A glutamate projects from a helix of the target, a cytotoxic translational repressor of a Fretibacterium toxin-antitoxin stability system, close to a hydrophobic patch and the edge of a strand. The binder built against this site was an antibody Fv. All structures, and all verdicts on whether binding strengthened, weakened or held, came from computation rather than measurement.

Target: MMWTVTVMPTAEKQLARIPNPDKGRILAAIVALEDGIEGRDVRPLAGGRDYRLRVGKWRVLMDVDDENLAIYINRVGPRGDVYK

Starting binder: VH: QVQLVESGAEVKKPGSSVKVSCKASGGSLNDRPVSWVRQAPGQGPEWMGGIIPEVGITKYAPKFQGRVTITADDFAGTVYMELSSLRSEDTAMYYCAKAAGLIFTYYIDVWGKGTTVTVSS VL: QSVLTQPPSVSAAPGQKVTISCSGSSSNIGRLDVSWYQQLPGTAPKLLIYDNNKRPSGIPDRFSGSKSGTSATLGITGLQTGDEADYYCGTNDPSSLERYVFGGGTKLTVL

Folding the sequences together gives this model.
Amino acid sequence: MMWTVTVMPTAEKQLARIPNPDKGRILAAIVALEDGIEGRDVRPLAGGRDYRLRVGKWRVLMDVDDENLAIYINRVGPRGDVYK
Amino acid sequence: QVQLVESGAEVKKPGSSVKVSCKASGGSLNDRPVSWVRQAPGQGPEWMGGIIPEVGITKYAPKFQGRVTITADDFAGTVYMELSSLRSEDTAMYYCAKAAGLIFTYYIDVWGKGTTVTVSS
Amino acid sequence: QSVLTQPPSVSAAPGQKVTISCSGSSSNIGRLDVSWYQQLPGTAPKLLIYDNNKRPSGIPDRFSGSKSGTSATLGITGLQTGDEADYYCGTNDPSSLERYVFGGGTKLTVL
């Protein structure tokens, strides 16, 4: 069963400003989430409702909806900035 | 106004390969995924696969996995689709198309004019 | 073998209205957005409706879309002879590992 992955408008704008090769690595990691989060560098955030995918120095904040097999990419940024 | 134009129509023999190119005018190909969609005579469209051109990430529909290769030349502003081991069932109109989002699950926003590939012995 | 089922044809007189259905499953239409495409004779398909019910610029408001349960509906009011075309629904289908699928199409005839 494939997961649906949606890059939300804020994350899309943030990705547009990231130069290659890091943009490419982040996009590849996001596309790979279609196979699910198991075995990936994903951790729950405090409270358990949101998740963080790590791609090198970058962090991808996402909502994971197990019931609907859907992942929403909300923010992308460097470790120090993405949580703000 | 982005317009997408595929390379010219081709007639091919069974067992051979075809490589179709796609170029944009009035914009670029690298800002969104580029998909290839075919339509056999009298049938509906069928998504074959796509590429995110700036970064080279590809995905293929299961039916075409192993026979289709999609590549991009960012310098030339061109996307290519190569279909191998052709058979008569591959006779169709082939379109390049741009998706609306950053990855392949988004709707198709802009369609090319299409090009015919005919496979006959 | 489309996972999205459409009636093969519909017809109505000029000025009347018609609906075109697209039946899917809980794994696609039941949770994912639907788009509609119009293909006039001899032309490439054109985006008509996206995100279930939104119209791109230039599409008149007599074209509408809706979704309920596992089915989507394209509505066309004030039919014109220029509306004669094939109409396709489209969405993602995770259960078949398809990033995008189209319905089999519906031929609209304006009589």

Numbering runs sequentially along each chain. Binder residues are marked VH or VL, and unmarked residues belong to the target. The glutamate, E12, began in a salt bridge with VH R32. CDR-H2 lay along the helix bearing K23, G24 and A28, CDR-H3 reached L15, V31 and the strand from V5 to V7, and VL met M2, T4, E34, N68 and L69. Each mutant was made from the reference, meaning the best design so far.

For the mutant combining VH I52W and VH E54W, predicted binding strength shrank sharply. VH W52 packed on L27, whereas the isoleucine had only grazed V31. VH W54, however, gave up a hydrogen bond to N20 and a salt bridge with K23 and found no steady partner. The pose shifted and contacts with V5 were lost. Two bulky rings may have been too much for CDR-H2, though neither could be blamed alone.

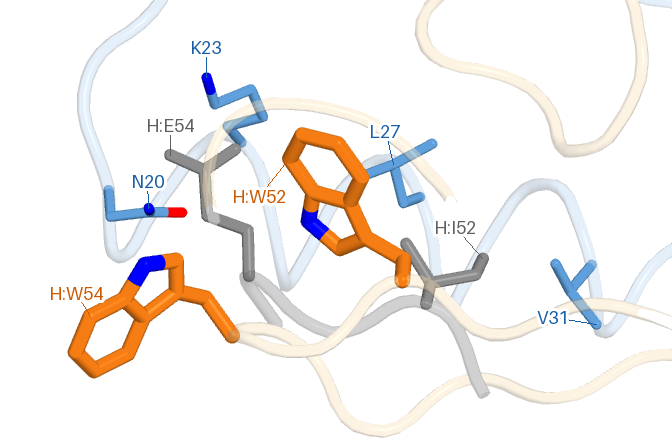
VH I52W and E54W near target N20, K23, L27 and V31, with old side chains in gray, new ones in orange and target residues in blue. Only one of the repeated predictions is pictured each time, with dashes for its possible hydrogen bonds; a bond that most other predictions lack is treated as absent in the text.

Against the reference, the VL N92S mutant won on predicted affinity and was carried forward. The asparagine in CDR-L3 had brushed M2 and T4, and the serine brushed only M2. Nearby, VH Y106 gained packing on T4 and a hydrogen bond to the V5 backbone, while other contacts with V5, V7 and M2 lapsed. The smaller side chain perhaps let the loops settle differently along the strand.

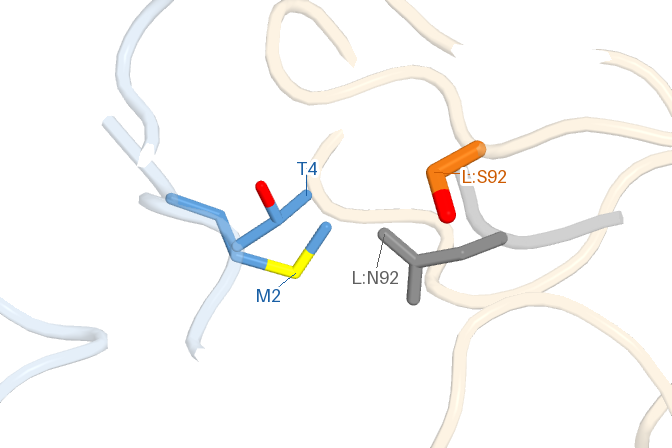
VL N92S beside target M2 and T4.

With VL S92Y in place, modelled binding fell. The tyrosine packed on M2, which the serine had scarcely reached, so the added contact did not explain the result. Taken with the asparagine, it suggested that this position preferred a small residue.

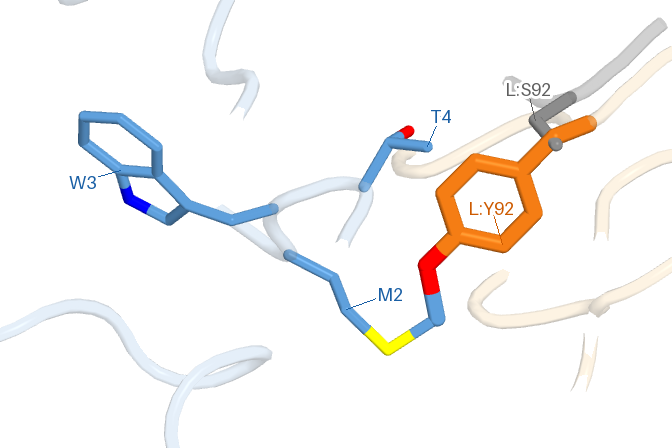
VL S92Y beside target M2, W3 and T4.

The VH L102G mutant was set against the reference, and its computed binding was inferior. This CDR-H3 leucine had packed on E12 and L15, with a backbone hydrogen bond to E12. Glycine kept no steady contact, and VH I103 came off V7. Removing the side chain probably uncovered nonpolar surface and loosened the loop.

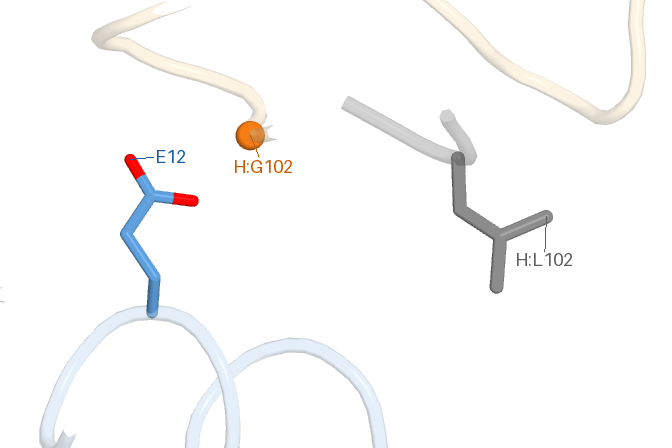
VH L102G near target E12, with the old binder laid onto the new pose.

In the model, VH I57L rendered the binder less sticky toward the target. Isoleucine had covered both A28 and V31, but leucine reached only V31, and VH Y106 lost its contacts with T4 and V5. The two residues are isomers, so the position of the branch seemed to matter for fitting this helix face.

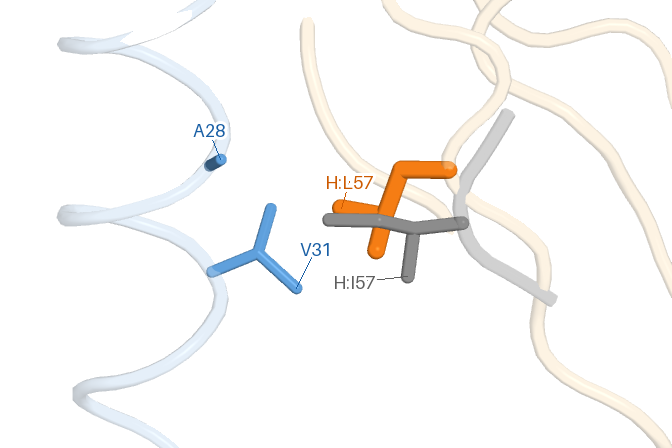
VH I57L against target A28 and V31.

For the VH R32L mutant, predicted binding strength dropped steeply. In this reference the CDR-H1 arginine only skimmed E12, and the leucine had no stable contact, while VH Y106 slid from T4 and V5 toward T6 and V7. So faint a contact hardly accounted for so large a loss. A positive charge near E12, or support for neighboring loops, may have been what mattered.

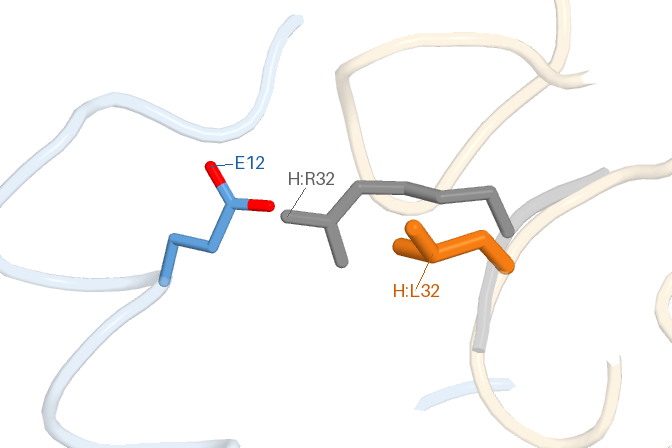
VH R32L near target E12.

The VH E54L mutant beat the reference on predicted affinity and replaced it. Leucine surrendered the hydrogen bond to N20 and the salt bridge with K23 but still packed on that lysine, whose stem is nonpolar. A charged group must shed water to enter an interface, and the glutamate's bonds may not have repaid that cost.

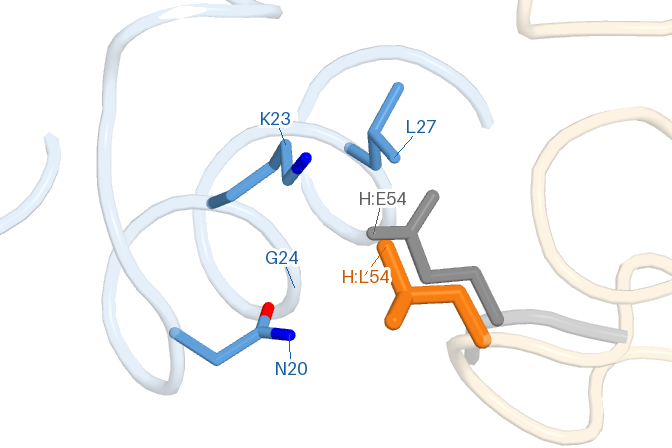
VH E54L among target N20, K23, G24 and L27.

With VH L102Y and VH Y106K in place together, modelled binding rose, and both substitutions were kept. VH Y102 covered E12, L15 and L27, as the leucine had in this reference. VH K106 replaced a tyrosine that by then only grazed T6, and formed a salt bridge with E12 while VH R32 lost its own. VH I103 traded V31 for T6. Either the broader ring or the extra charge could have helped.

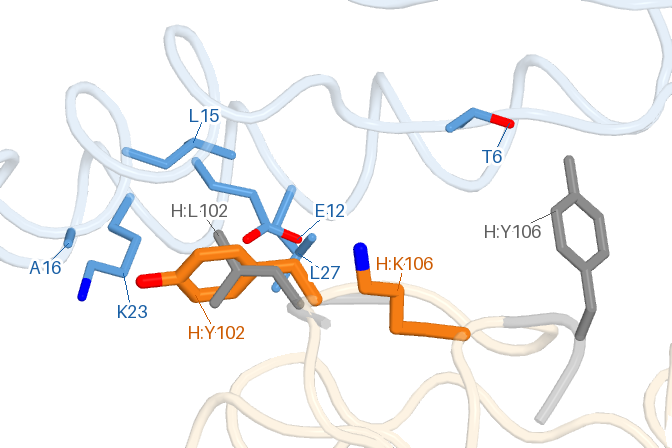
VH L102Y and Y106K with target T6, E12, L15 and L27.

When VH Y102P with VL R99Q was compared with the reference, its computed binding was inferior. Proline touched V7 and E12 but left L15 and L27, and the E12 salt bridge passed from VH K106 back to VH R32. The glutamine in CDR-L3 kept the packing on M2 but, being neutral, lost the salt bridge with E34. Either loss was a plausible cause.

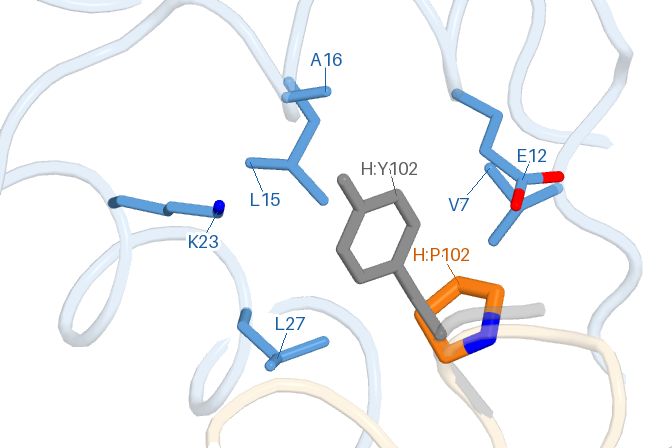
VH Y102P near target V7, E12, L15 and L27.

VH Y102N made the binder less sticky in the prediction. Asparagine abandoned E12, L15 and L27 and merely brushed V5 and T6. VH I103 gained a backbone hydrogen bond with V5, while VH K59 lost a salt bridge with E34. Like glycine earlier, this small polar residue suggested that the patch needed a sizeable hydrophobic cover.

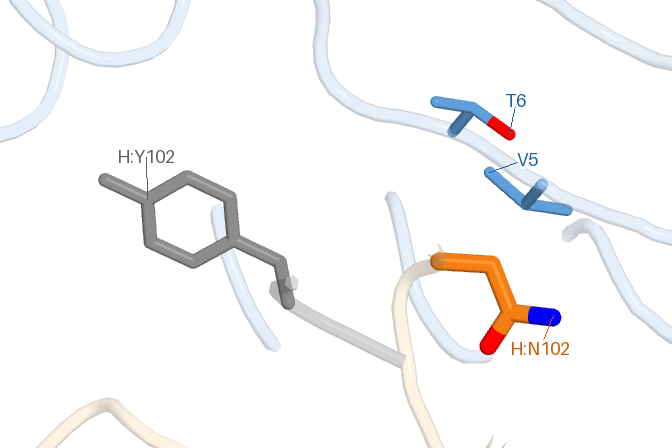
VH Y102N near target V5 and T6, with the old binder laid onto the new pose.

For the VH L54S mutant, predicted binding strength persisted, and the reference kept its leucine. That residue had packed on N20, K23 and G24, whereas serine scarcely touched N20, to which VH D31 now hydrogen-bonded. The tie hinted that the earlier gain here owed more to removing glutamate than to leucine's packing.

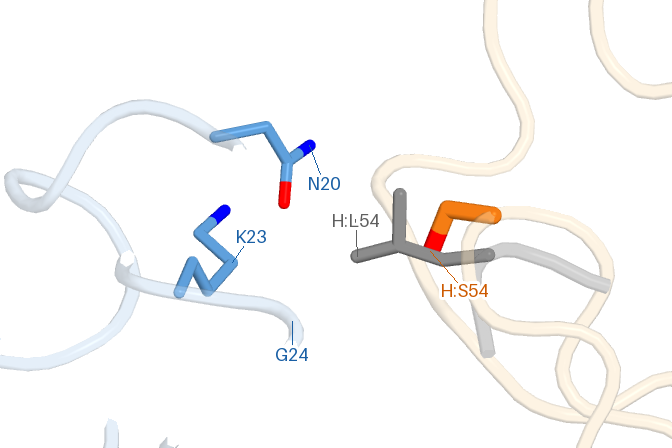
VH L54S beside target N20, K23 and G24.

Against the reference, the mutant pairing VH D31E with VL R99T lost on predicted affinity. The longer acid in CDR-H1 preserved the salt bridge with K23 and added packing on it, but the threonine held neither M2 nor E34. Losing the arginine looked the likelier cause, although it was not tested alone.

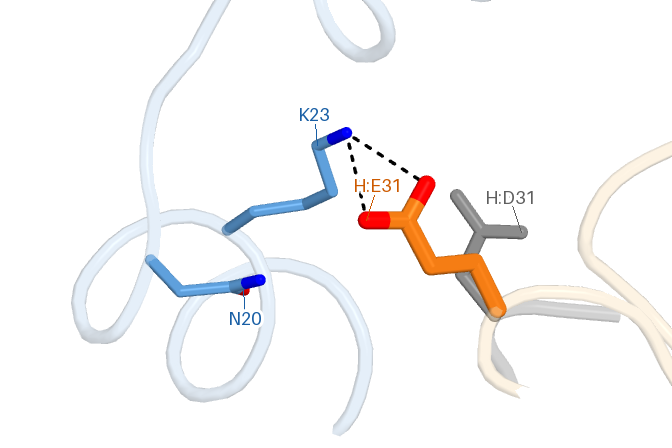
VH D31E beside target N20 and K23.

With VL L32I in place, modelled binding stayed level, and the substitution was not adopted. Both isomers packed on T4 from CDR-L1, so this contact appeared tolerant of shape. The salt bridge from VH K106 to E12 disappeared without evident cost.

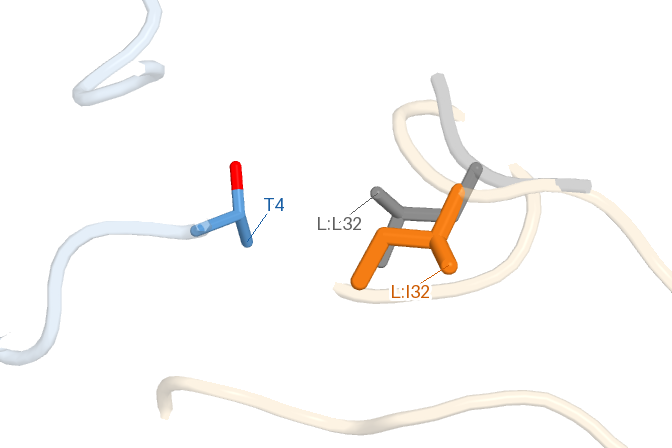
VL L32I against target T4.

The mutant carrying VH T105F and VL R99G was set against the reference, and its computed binding was far inferior. The threonine had lightly touched M2 and V5, and the phenylalanine only grazed E34. Glycine forfeited both the M2 packing and the E34 salt bridge, and CDR-H3 lost contacts with T6 and E12. The missing arginine, an ill-fitting ring or both may have been responsible.

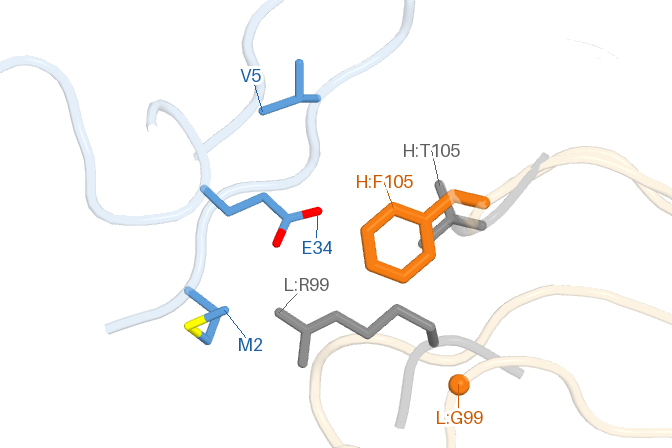
VL R99G and VH T105F near target M2, V5 and E34.

VH I52F left the binder no more or less sticky in the model, so the reference stood. Phenylalanine packed on L27 and V31, which isoleucine had barely reached, and VH Y102 gained a hydrogen bond to K23. Lost CDR-H3 contacts with T6 and E12 may have offset these gains. An aromatic ring as such seemed acceptable here, despite the earlier double tryptophan result.

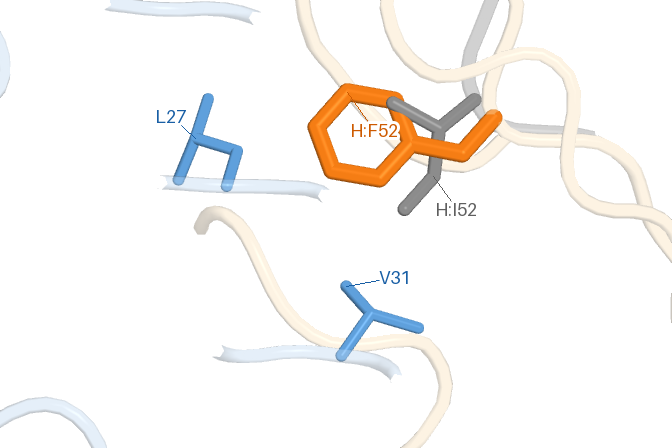
VH I52F against target L27 and V31.

The VH I103L mutant tied with the reference on predicted affinity and was set aside. Leucine kept V5 and V7 and exchanged T6 for V31, while the salt bridges from VH K59 and VH K106 lapsed. Either aliphatic side chain apparently suited this space between strand and helix.

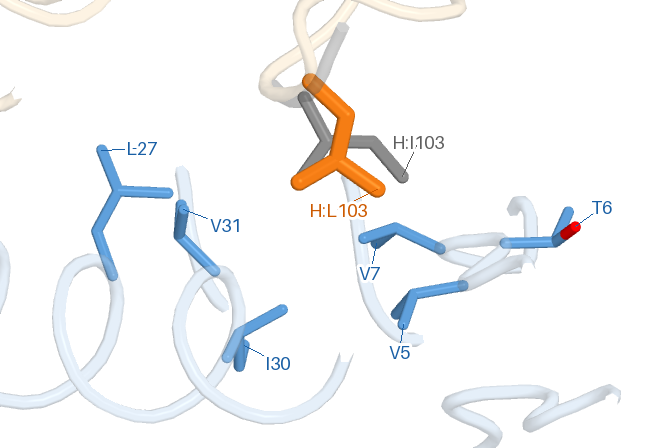
VH I103L among target V5, T6, V7 and V31.

The best design overall carried VL N92S with VH E54L, L102Y and Y106K. It was predicted to bind far better than the start, with a confidently modelled interface.

Final binder: VH: QVQLVESGAEVKKPGSSVKVSCKASGGSLNDRPVSWVRQAPGQGPEWMGGIIPLVGITKYAPKFQGRVTITADDFAGTVYMELSSLRSEDTAMYYCAKAAGYIFTKYIDVWGKGTTVTVSS VL: QSVLTQPPSVSAAPGQKVTISCSGSSSNIGRLDVSWYQQLPGTAPKLLIYDNNKRPSGIPDRFSGSKSGTSATLGITGLQTGDEADYYCGTSDPSSLERYVFGGGTKLTVL

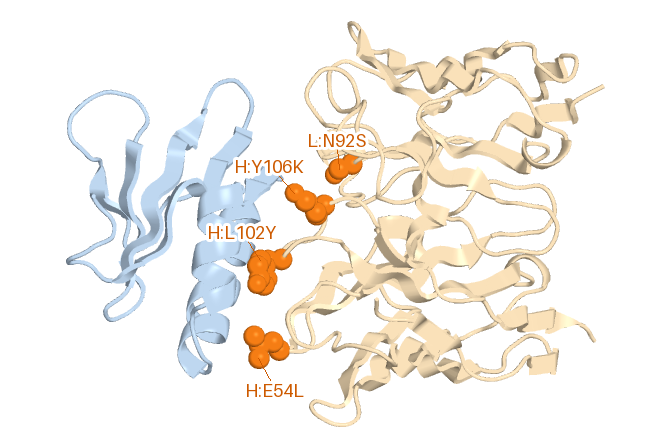
The whole final complex, with the target in pale blue, the binder in pale orange and side chains that differ from the start as orange spheres.

For this target, the predictions favored a hydrophobic core: a large side chain at VH 102 over E12, L15 and L27, isoleucine or leucine at VH 103 against V5 and V7, and isoleucine at VH 57 across A28 and V31. Around it they favored complementary charges, with VH D31 facing K23, VH R32 and K106 near E12, and VL R99 reaching E34 while packing on M2. The VH K106 salt bridge itself came and went without penalty, and the case for VL R99 rested on double mutants, though all three that removed it fared worse. Leucine or serine suited VH 54, serine suited VL 92, and either leucine or isoleucine at VL 32 covered T4. The predictions argued against small residues at VH 102, leucine at VH 32 or 57, glutamate at VH 54, tyrosine at VL 92, and paired tryptophans at VH 52 and 54.